# Designing a nanobody against an XRE family regulator

The target, an XRE family transcriptional regulator from Paenibacillus mucilaginosus: MVGVKKAVIKKEVLLSEMKRKKVLSMKELASNTGISQSTLSLIMNGKRSPGSKVIGSMIAYFECSFERLFFYDTPLTKVNNK

The starting nanobody: EVQLVESGGGVVQPGGSLRLSCAASGSIYSDNFMAWYRQAPGKQRELVALIDSEGGAFSADSVKGRFTISRVNAKDTVYLQMNSLRPEDTALYYCYMFQQDGDTINVYWGQGTLVTVSS

Computed backbone of the complex, before any changes:
């Protein structure tokens, strides 16, 4: 079943993209993307997988690929990631 | 599962217009977004436009004002209206879908449709 995949954020890449856009805090990122600060905190701490709105908002804000910021992590095998 | 089928690519002169279509079929969840990416020879694949299931749309700065993404959810079809085309818009254009049901995530890529803008 192809649907057993979870997106995992690449934290170091996110921080690098934030530096490039001169975004200095998660609060500022939340304001700029429309993602709640609590949701961002849970994602950064590994407590929540990002959903479609989070992923779409980040991809749109940073104008990048899904593969730039995220990879797949599956319970059984890793899917083709960077 | 989902299949994405692009159409509408072709050869066009600078200043011309094209409309790309991407029809999605299969097991489509309501929680999704669709997008167009492009890849020119020797370049990285880049986001062109993105639209969520509620119609919230985004276009990349390089195409803003010239390209407009839209979608018809009843048909699960996304469109890219490309106006004022330039030679630098020449690329293979890919349809993309991200969808989610709870903790289950699926992503799909189309095979691509070629757009050539030549003088």
């Amino acid at each position: 079943m192809v649907g057993v995949k979870k997106a995992v954020i690449k934290k170091e890449v996110l921080l690098s993209e934030m530096k490039r856009k001169k975004v200095l805090s998660m609060k500022e990122l939340a304001s700029n993307t429309g993602i709640s600060q609590s949701t961002l905190s849970l994602i950064m701490n590994g407590k929540r997988s990002p959903g479609s709105k989070v992923i779409g908002s980040m991809i749109a804000y940073f104008e990048c690929s899904f593969e730039r910021l995220f990879f797949y992590d599956t319970p059984l095998t890793k899917v083709n990631n960077k | 599962e989902v299949q994405l089928v692009e159409s509408g690519g072709g050869v066009v002169q600078p200043g011309g217009s094209l409309r790309l279509s991407c029809a999605a079929s299969g097991s489509i969840y309501s929680d999704n977004f669709m997008a167009w990416y492009r890849q020119a020879p020797g370049k990285q694949r880049e986001l062109v436009a993105l639209i969520d299931s509620e119609g919230g749309a985004f276009s990349a700065d390089s195409v803003k004002g010239r390209f407009t993404i839209s979608r018809v959810n009843a048909k699960d079809t996304v469109y890219l209206q490309m106006n004022s085309l330039r030679p630098e818009d020449t690329a293979l254009y890919y349809c993309y879908m991200f969808q989610q049901d709870g903790d289950t995530i699926n992503v799909y890529w189309g095979q691509g449709t070629l757009v050539t803008v030549s003088s």

The site spans a helical target surface from Ser52 to Ala60, a loop around Glu63, and a patch formed by Lys5, Lys6, Ala7 and Tyr72. The binder's CDR1 and CDR2 face the helix, its framework meets the loop, and CDR3 reaches from the helix to the patch.

Numbering is sequential along each chain, with no antibody scheme, and all edits are to the binder. All structures and outcomes here are computed predictions, untested by experiment.

## CDR3 beside the target's N-terminus

Q: What does Asn106Gln do to the starting design?

A: Predicted affinity is about the same, so the starting design stays. Asn106 only grazes target Val2 and Gly3, and the longer glutamine finds no lasting partner, so little seems to be at stake.

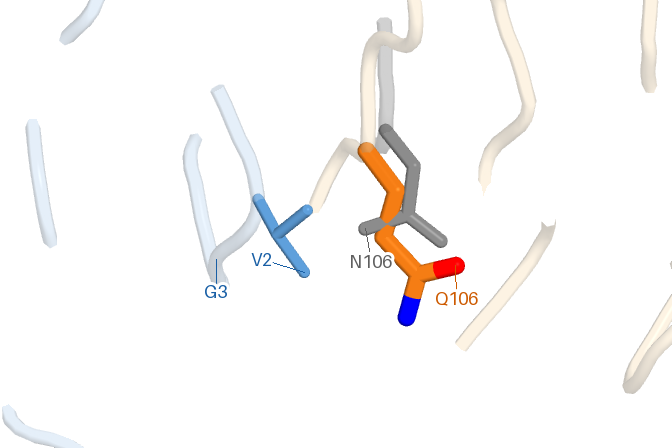
Asn106Gln near target Val2 and Gly3, with the old side chain gray, the new one orange and target residues blue. These views use one predicted model apiece and draw its polar contacts as dashes; the text follows the consensus of the predictions, so the two can differ.

Q: How does Thr104Asp fare?

A: The calculation favors it, and it becomes the best design so far. Threonine brushes target Val4 and Lys5, while aspartate brushes Gly3 and Lys5. These faint contacts do not explain the gain, though a negative charge may suit the nearby lysines.

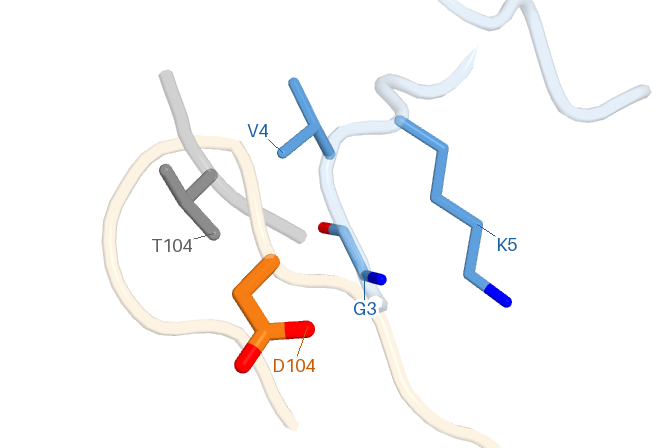
Thr104Asp near target Gly3, Val4 and Lys5.

## The target helix and the CDR3 patch

Q: What follows from Asp31Asn in CDR1?

A: Predicted affinity is lower. Asp31 hydrogen bonds to target Ser52, whereas the asparagine candidate cannot be placed reliably. The two side chains are similar in shape, which suggests that the charge matters.

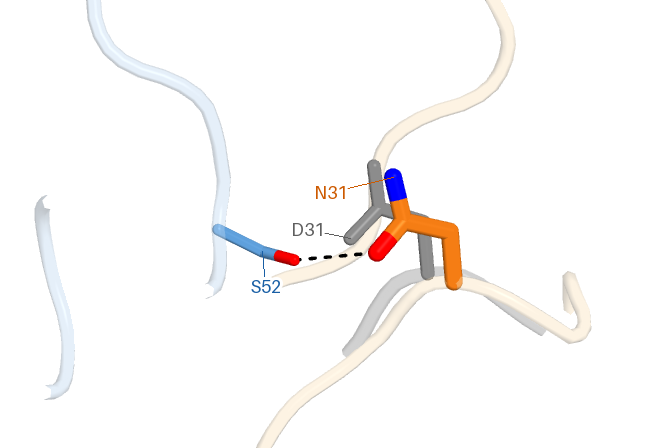
Asp31Asn beside target Ser52.

Q: What about Asp31His with Ile105Trp?

A: The pair is strongly disfavored by the calculation. It replaces the aspartate bonded to target Ser52 and the isoleucine lying against target Lys6, Ala7 and Tyr72, and no dependable pose emerges. Lost charge, added bulk or both could be responsible.

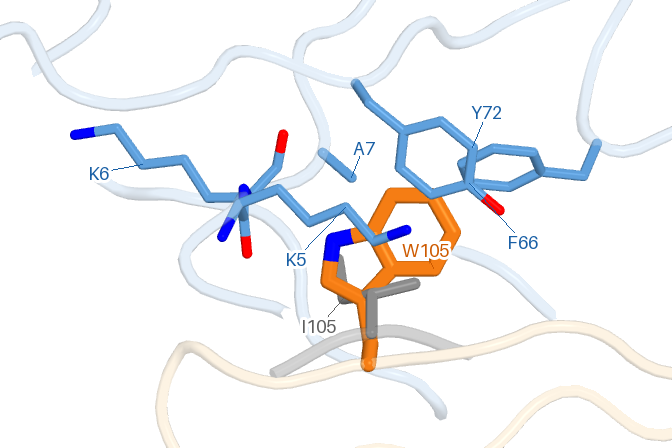
Ile105Trp laid onto the earlier design's pose, near target Lys6, Ala7 and Tyr72.

Q: How do Asp31Gln and Asp103Trp fare together?

A: They are predicted to be very harmful. Beforehand, Asp31 bonds to target Ser52 and the Asp103 backbone pairs with that of target Lys5; afterward, the binder's placement is uncertain. Removing two negative charges may be costly against this lysine-rich site.

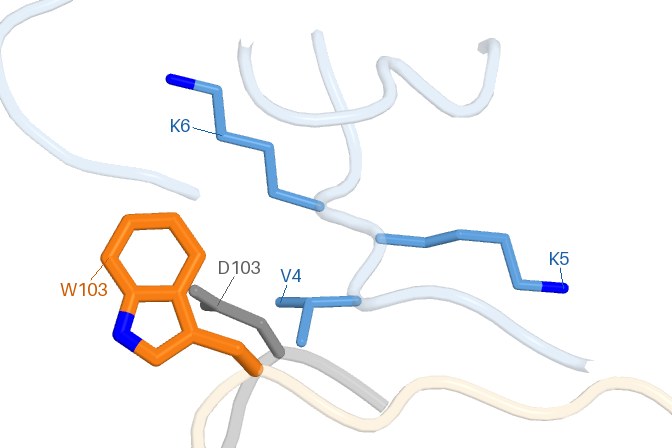
Asp103Trp near target Val4, Lys5 and Lys6.

Q: What happens with Phe58Leu and Asp104Gly?

A: This candidate has lower predicted affinity. Phe58 rests on target Ala60 and Glu63, and Asp104 skims target Gly3 and Lys5. The new pose is unreliable, so a smaller packing surface and a looser, less acidic CDR3 are only possible causes.

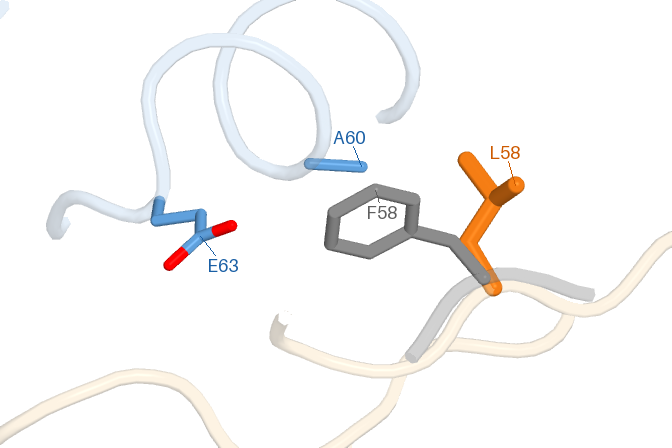
Phe58Leu beside target Ala60 and Glu63.

## CDR3 around target Tyr72

Q: What is the effect of Ile105Val?

A: It is predicted to be harmless but brings no gain, so the best design so far still carries only Thr104Asp. The smaller valine keeps isoleucine's contacts with target Lys6, Ala7 and Tyr72. It gains a backbone hydrogen bond to target Lys5 as binder Asp103 loses one, perhaps an even trade.

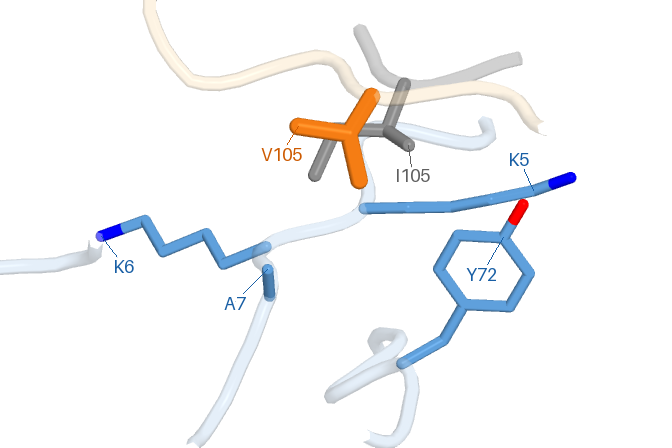
Ile105Val among target Lys5, Lys6, Ala7 and Tyr72.

Q: And Ile105Val together with Val107Thr?

A: Predicted affinity is higher, and both edits carry forward. Val107 hardly reaches target Glu67 and Tyr72, but the similarly sized threonine sits against target Phe66 and hydrogen bonds to Tyr72. Val105 again takes over the backbone bond to target Lys5, which also gains a hydrogen bond from binder Asn106. Since Ile105Val alone is neutral, threonine's hydroxyl probably makes the difference.

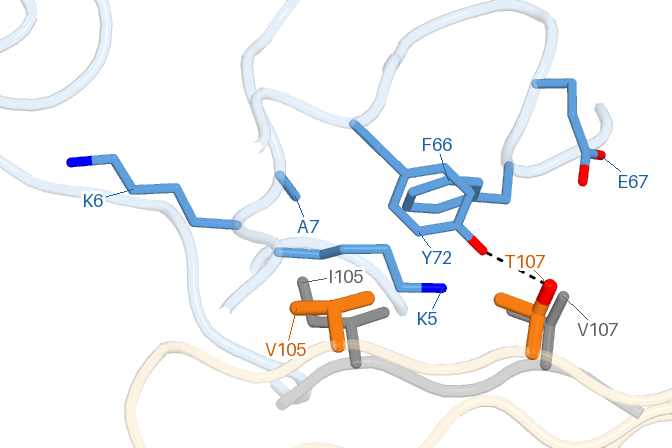
Ile105Val and Val107Thr near target Lys5, Phe66 and Tyr72.

## The three CDRs across the site

Q: What comes of Phe33Ile with Asp52Leu?

A: The calculation strongly disfavors them. Phe33 covers target Ser52, Ile55, Gly56 and Ile59, while binder Asp52 has no stable target contact. The candidate has no trustworthy pose. A broad ring may fit the flat spot at glycine better than a branched chain, but Asp52Leu could also disturb CDR2.

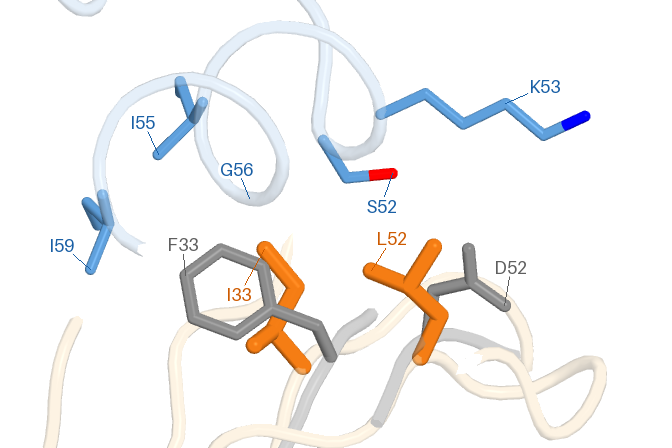
Phe33Ile and Asp52Leu near target Ser52, Ile55, Gly56 and Ile59.

Q: How does Glu54Asp compare?

A: Predicted affinity is essentially unchanged, and Glu54 stays. Either acid forms a salt bridge with target Lys53, whose flexible side chain can presumably accommodate the shorter reach.

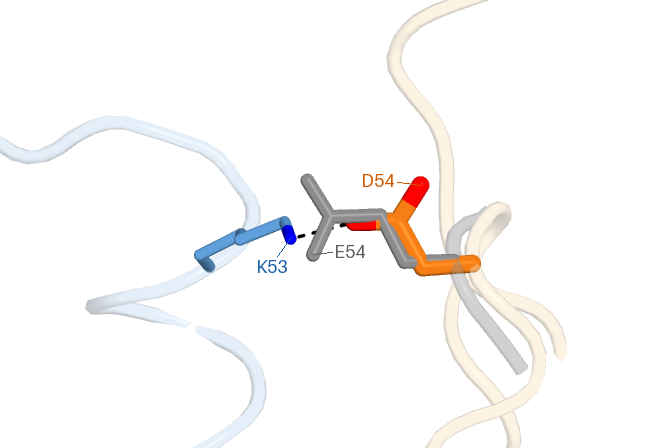
Glu54Asp beside target Lys53.

Q: What do Asp103Gly and Thr107Val do?

A: Together they are predicted to be harmful. Asp103 lies against target Lys6, which glycine merely grazes. Valine gives up threonine's contact with target Phe66 and its bond to Tyr72, and binder Gln100 loses its bond to the target Ser52 backbone. This fits a useful hydroxyl at 107, although either edit may contribute.

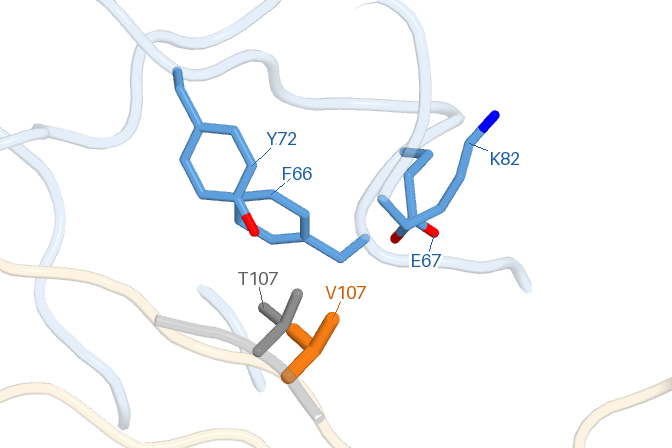
Thr107Val near target Phe66, Glu67 and Tyr72.

Q: How is Leu50Phe with Phe58Tyr judged?

A: Predicted affinity is much lower. Leu50 fits against target Gly56 and Ile59, and Phe58 against target Ala60 and Glu63. Both replacements are larger and may crowd the helix, though the new pose is too uncertain to show it.

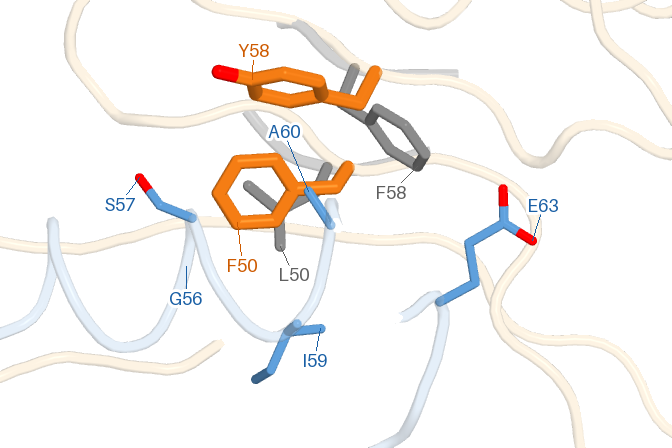
Leu50Phe and Phe58Tyr near target Gly56, Ile59, Ala60 and Glu63.

Q: What about Phe58Met with Asp104Ile?

A: This pair is disfavored by the calculation. Methionine keeps the ring's contact with target Ala60 but not with Glu63, which binder Asp61 now touches. Isoleucine, like the aspartate before it, only brushes target Lys5, and binder Asn106 loses its bond to that lysine. Reduced packing and lost charge are both plausible causes.

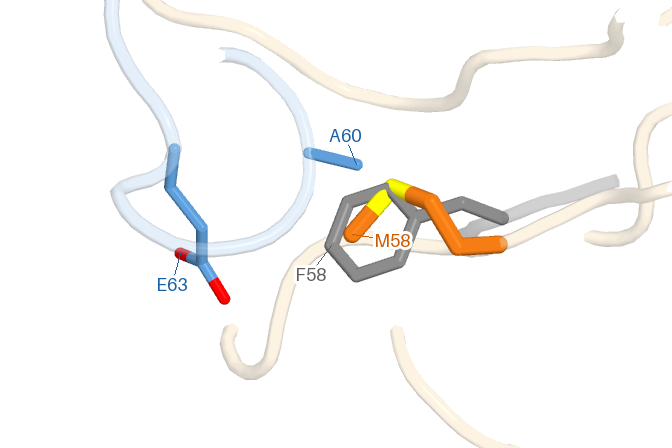
Phe58Met beside target Ala60 and Glu63.

## Along CDR3

Q: What results from Tyr96Leu and Val105Arg?

A: They are predicted to be very harmful. Tyr96 lightly touches target Phe66, while Val105 bonds to the target Lys5 backbone and leans on Tyr72. The edited binder cannot be confidently positioned. A long, positive arginine may fit poorly near the target's lysines, and losing tyrosine could unsettle the base of CDR3.

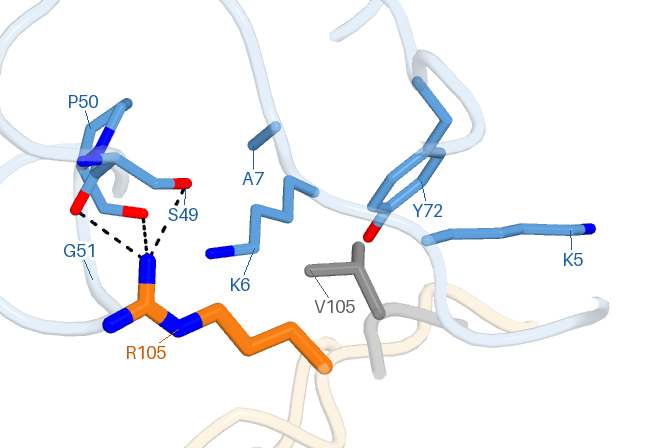
Val105Arg near target Lys5, Lys6, Gly51 and Tyr72.

Q: What results from Phe98Met and Gln99Arg?

A: Predicted affinity is much higher, making this the best design so far. Methionine touches target Ser52, Ile55 and Phe66 just as phenylalanine does, and neither residue at 99 holds a target contact.

The changes appear elsewhere. Binder Gln100 gains a hydrogen bond to target Ser52, while binder Asp104 and Val105 settle against target Lys5 and Gly51, respectively. Binder Asp31 loses its bond to target Ser52, Phe33 its packing with target Ile59, and Val105 its packing with target Tyr72. Flexible methionine may let CDR3 reseat, or arginine may act indirectly; neither can be credited alone.

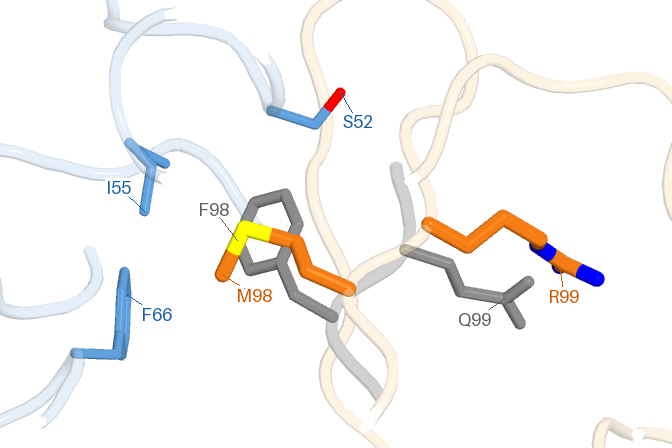
Phe98Met and Gln99Arg near target Ser52, Ile55 and Phe66.

## Around target Gly56

Q: How do Leu50Asp and Val105Thr fare?

A: The calculation strongly disfavors this candidate, and the binder adopts a different pose. Leu50's contacts with target Gly56 and Ile59 give way to an aspartate salt bridge with target Lys10. Val105 engages target Lys5, Gly51, Ile55 and Tyr72, whereas threonine only skims target Asn45 and Gly46. The new salt bridge apparently cannot make up for the lost fit.

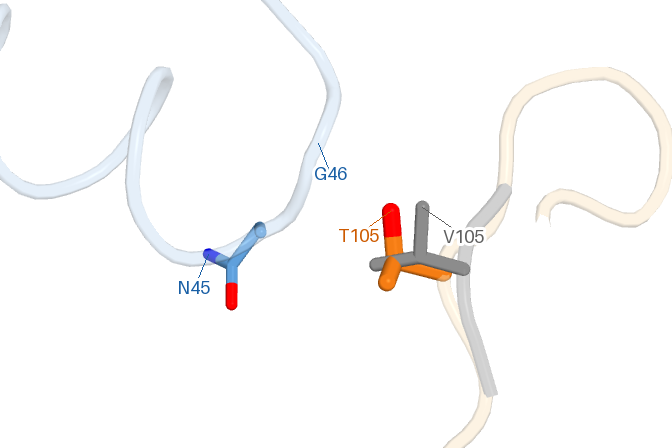
Val105Thr near target Asn45 and Gly46, with the old binder laid onto the new pose.

Q: What is the effect of Phe33Asp with Leu50Phe?

A: Predicted affinity is far lower. Phe33 lies on target Ser52, Ile55 and Gly56, and Leu50 on target Gly56 and Ile59; with the edits, no reliable pose emerges. A charge on this largely nonpolar surface is probably costly, and the ring at 50 may add crowding.

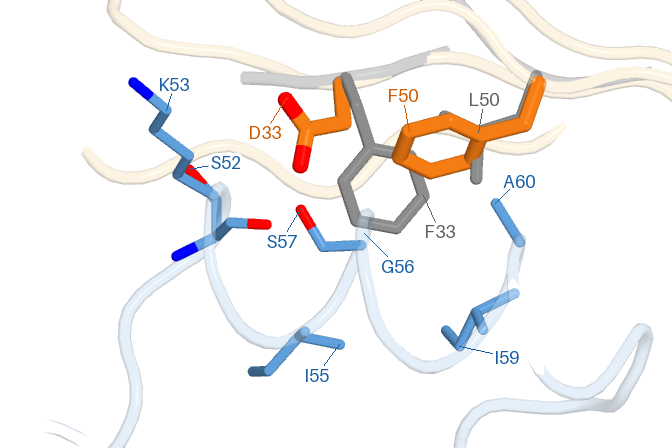
Phe33Asp and Leu50Phe laid onto the earlier design's pose, near target Ser52, Ile55, Gly56 and Ile59.

## The whole interface

The best design overall carries Phe98Met, Gln99Arg, Thr104Asp, Ile105Val and Val107Thr. Its interface is modelled confidently, and its predicted affinity is much higher than the starting design's.

Its sequence: EVQLVESGGGVVQPGGSLRLSCAASGSIYSDNFMAWYRQAPGKQRELVALIDSEGGAFSADSVKGRFTISRVNAKDTVYLQMNSLRPEDTALYYCYMMRQDGDDVNTYWGQGTLVTVSS

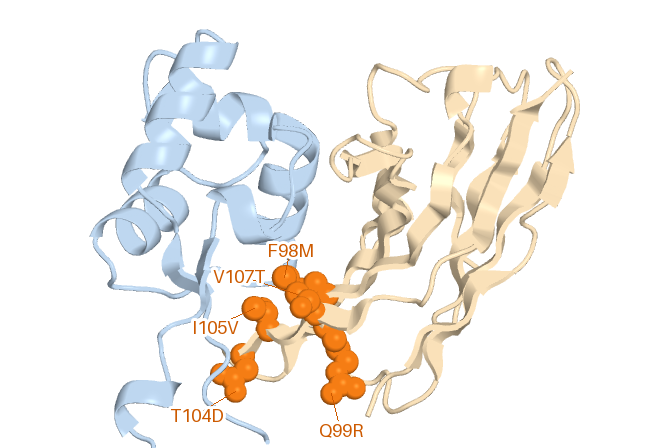
The final complex, with the target pale blue, the binder pale orange and side chains that differ from the start as orange spheres.

Against the target helix, the predictions favor nonpolar binder side chains: phenylalanine at 33 and 58, leucine at 47 and 50, and methionine at 98, tested only alongside Arg99. Binder Gln100 and Tyr37 add hydrogen bonds to target Ser52 and the Cys64 backbone. Acids at 54, 103 and 104 suit target Lys53, Lys6 and Lys5, respectively.

In CDR3, the predictions also favor a compact branched residue at 105, with its backbone paired to target Lys5, and threonine at 107. Neither Thr107 nor binder Asp31 is among the final design's main contacts, yet every candidate that replaces either is disfavored.

The changes to avoid, mostly inferred from paired edits, are charge at 33 or 50, extra bulk at 50 or 105, replacement of Phe58, and loss of the acids at 31, 103 and 104.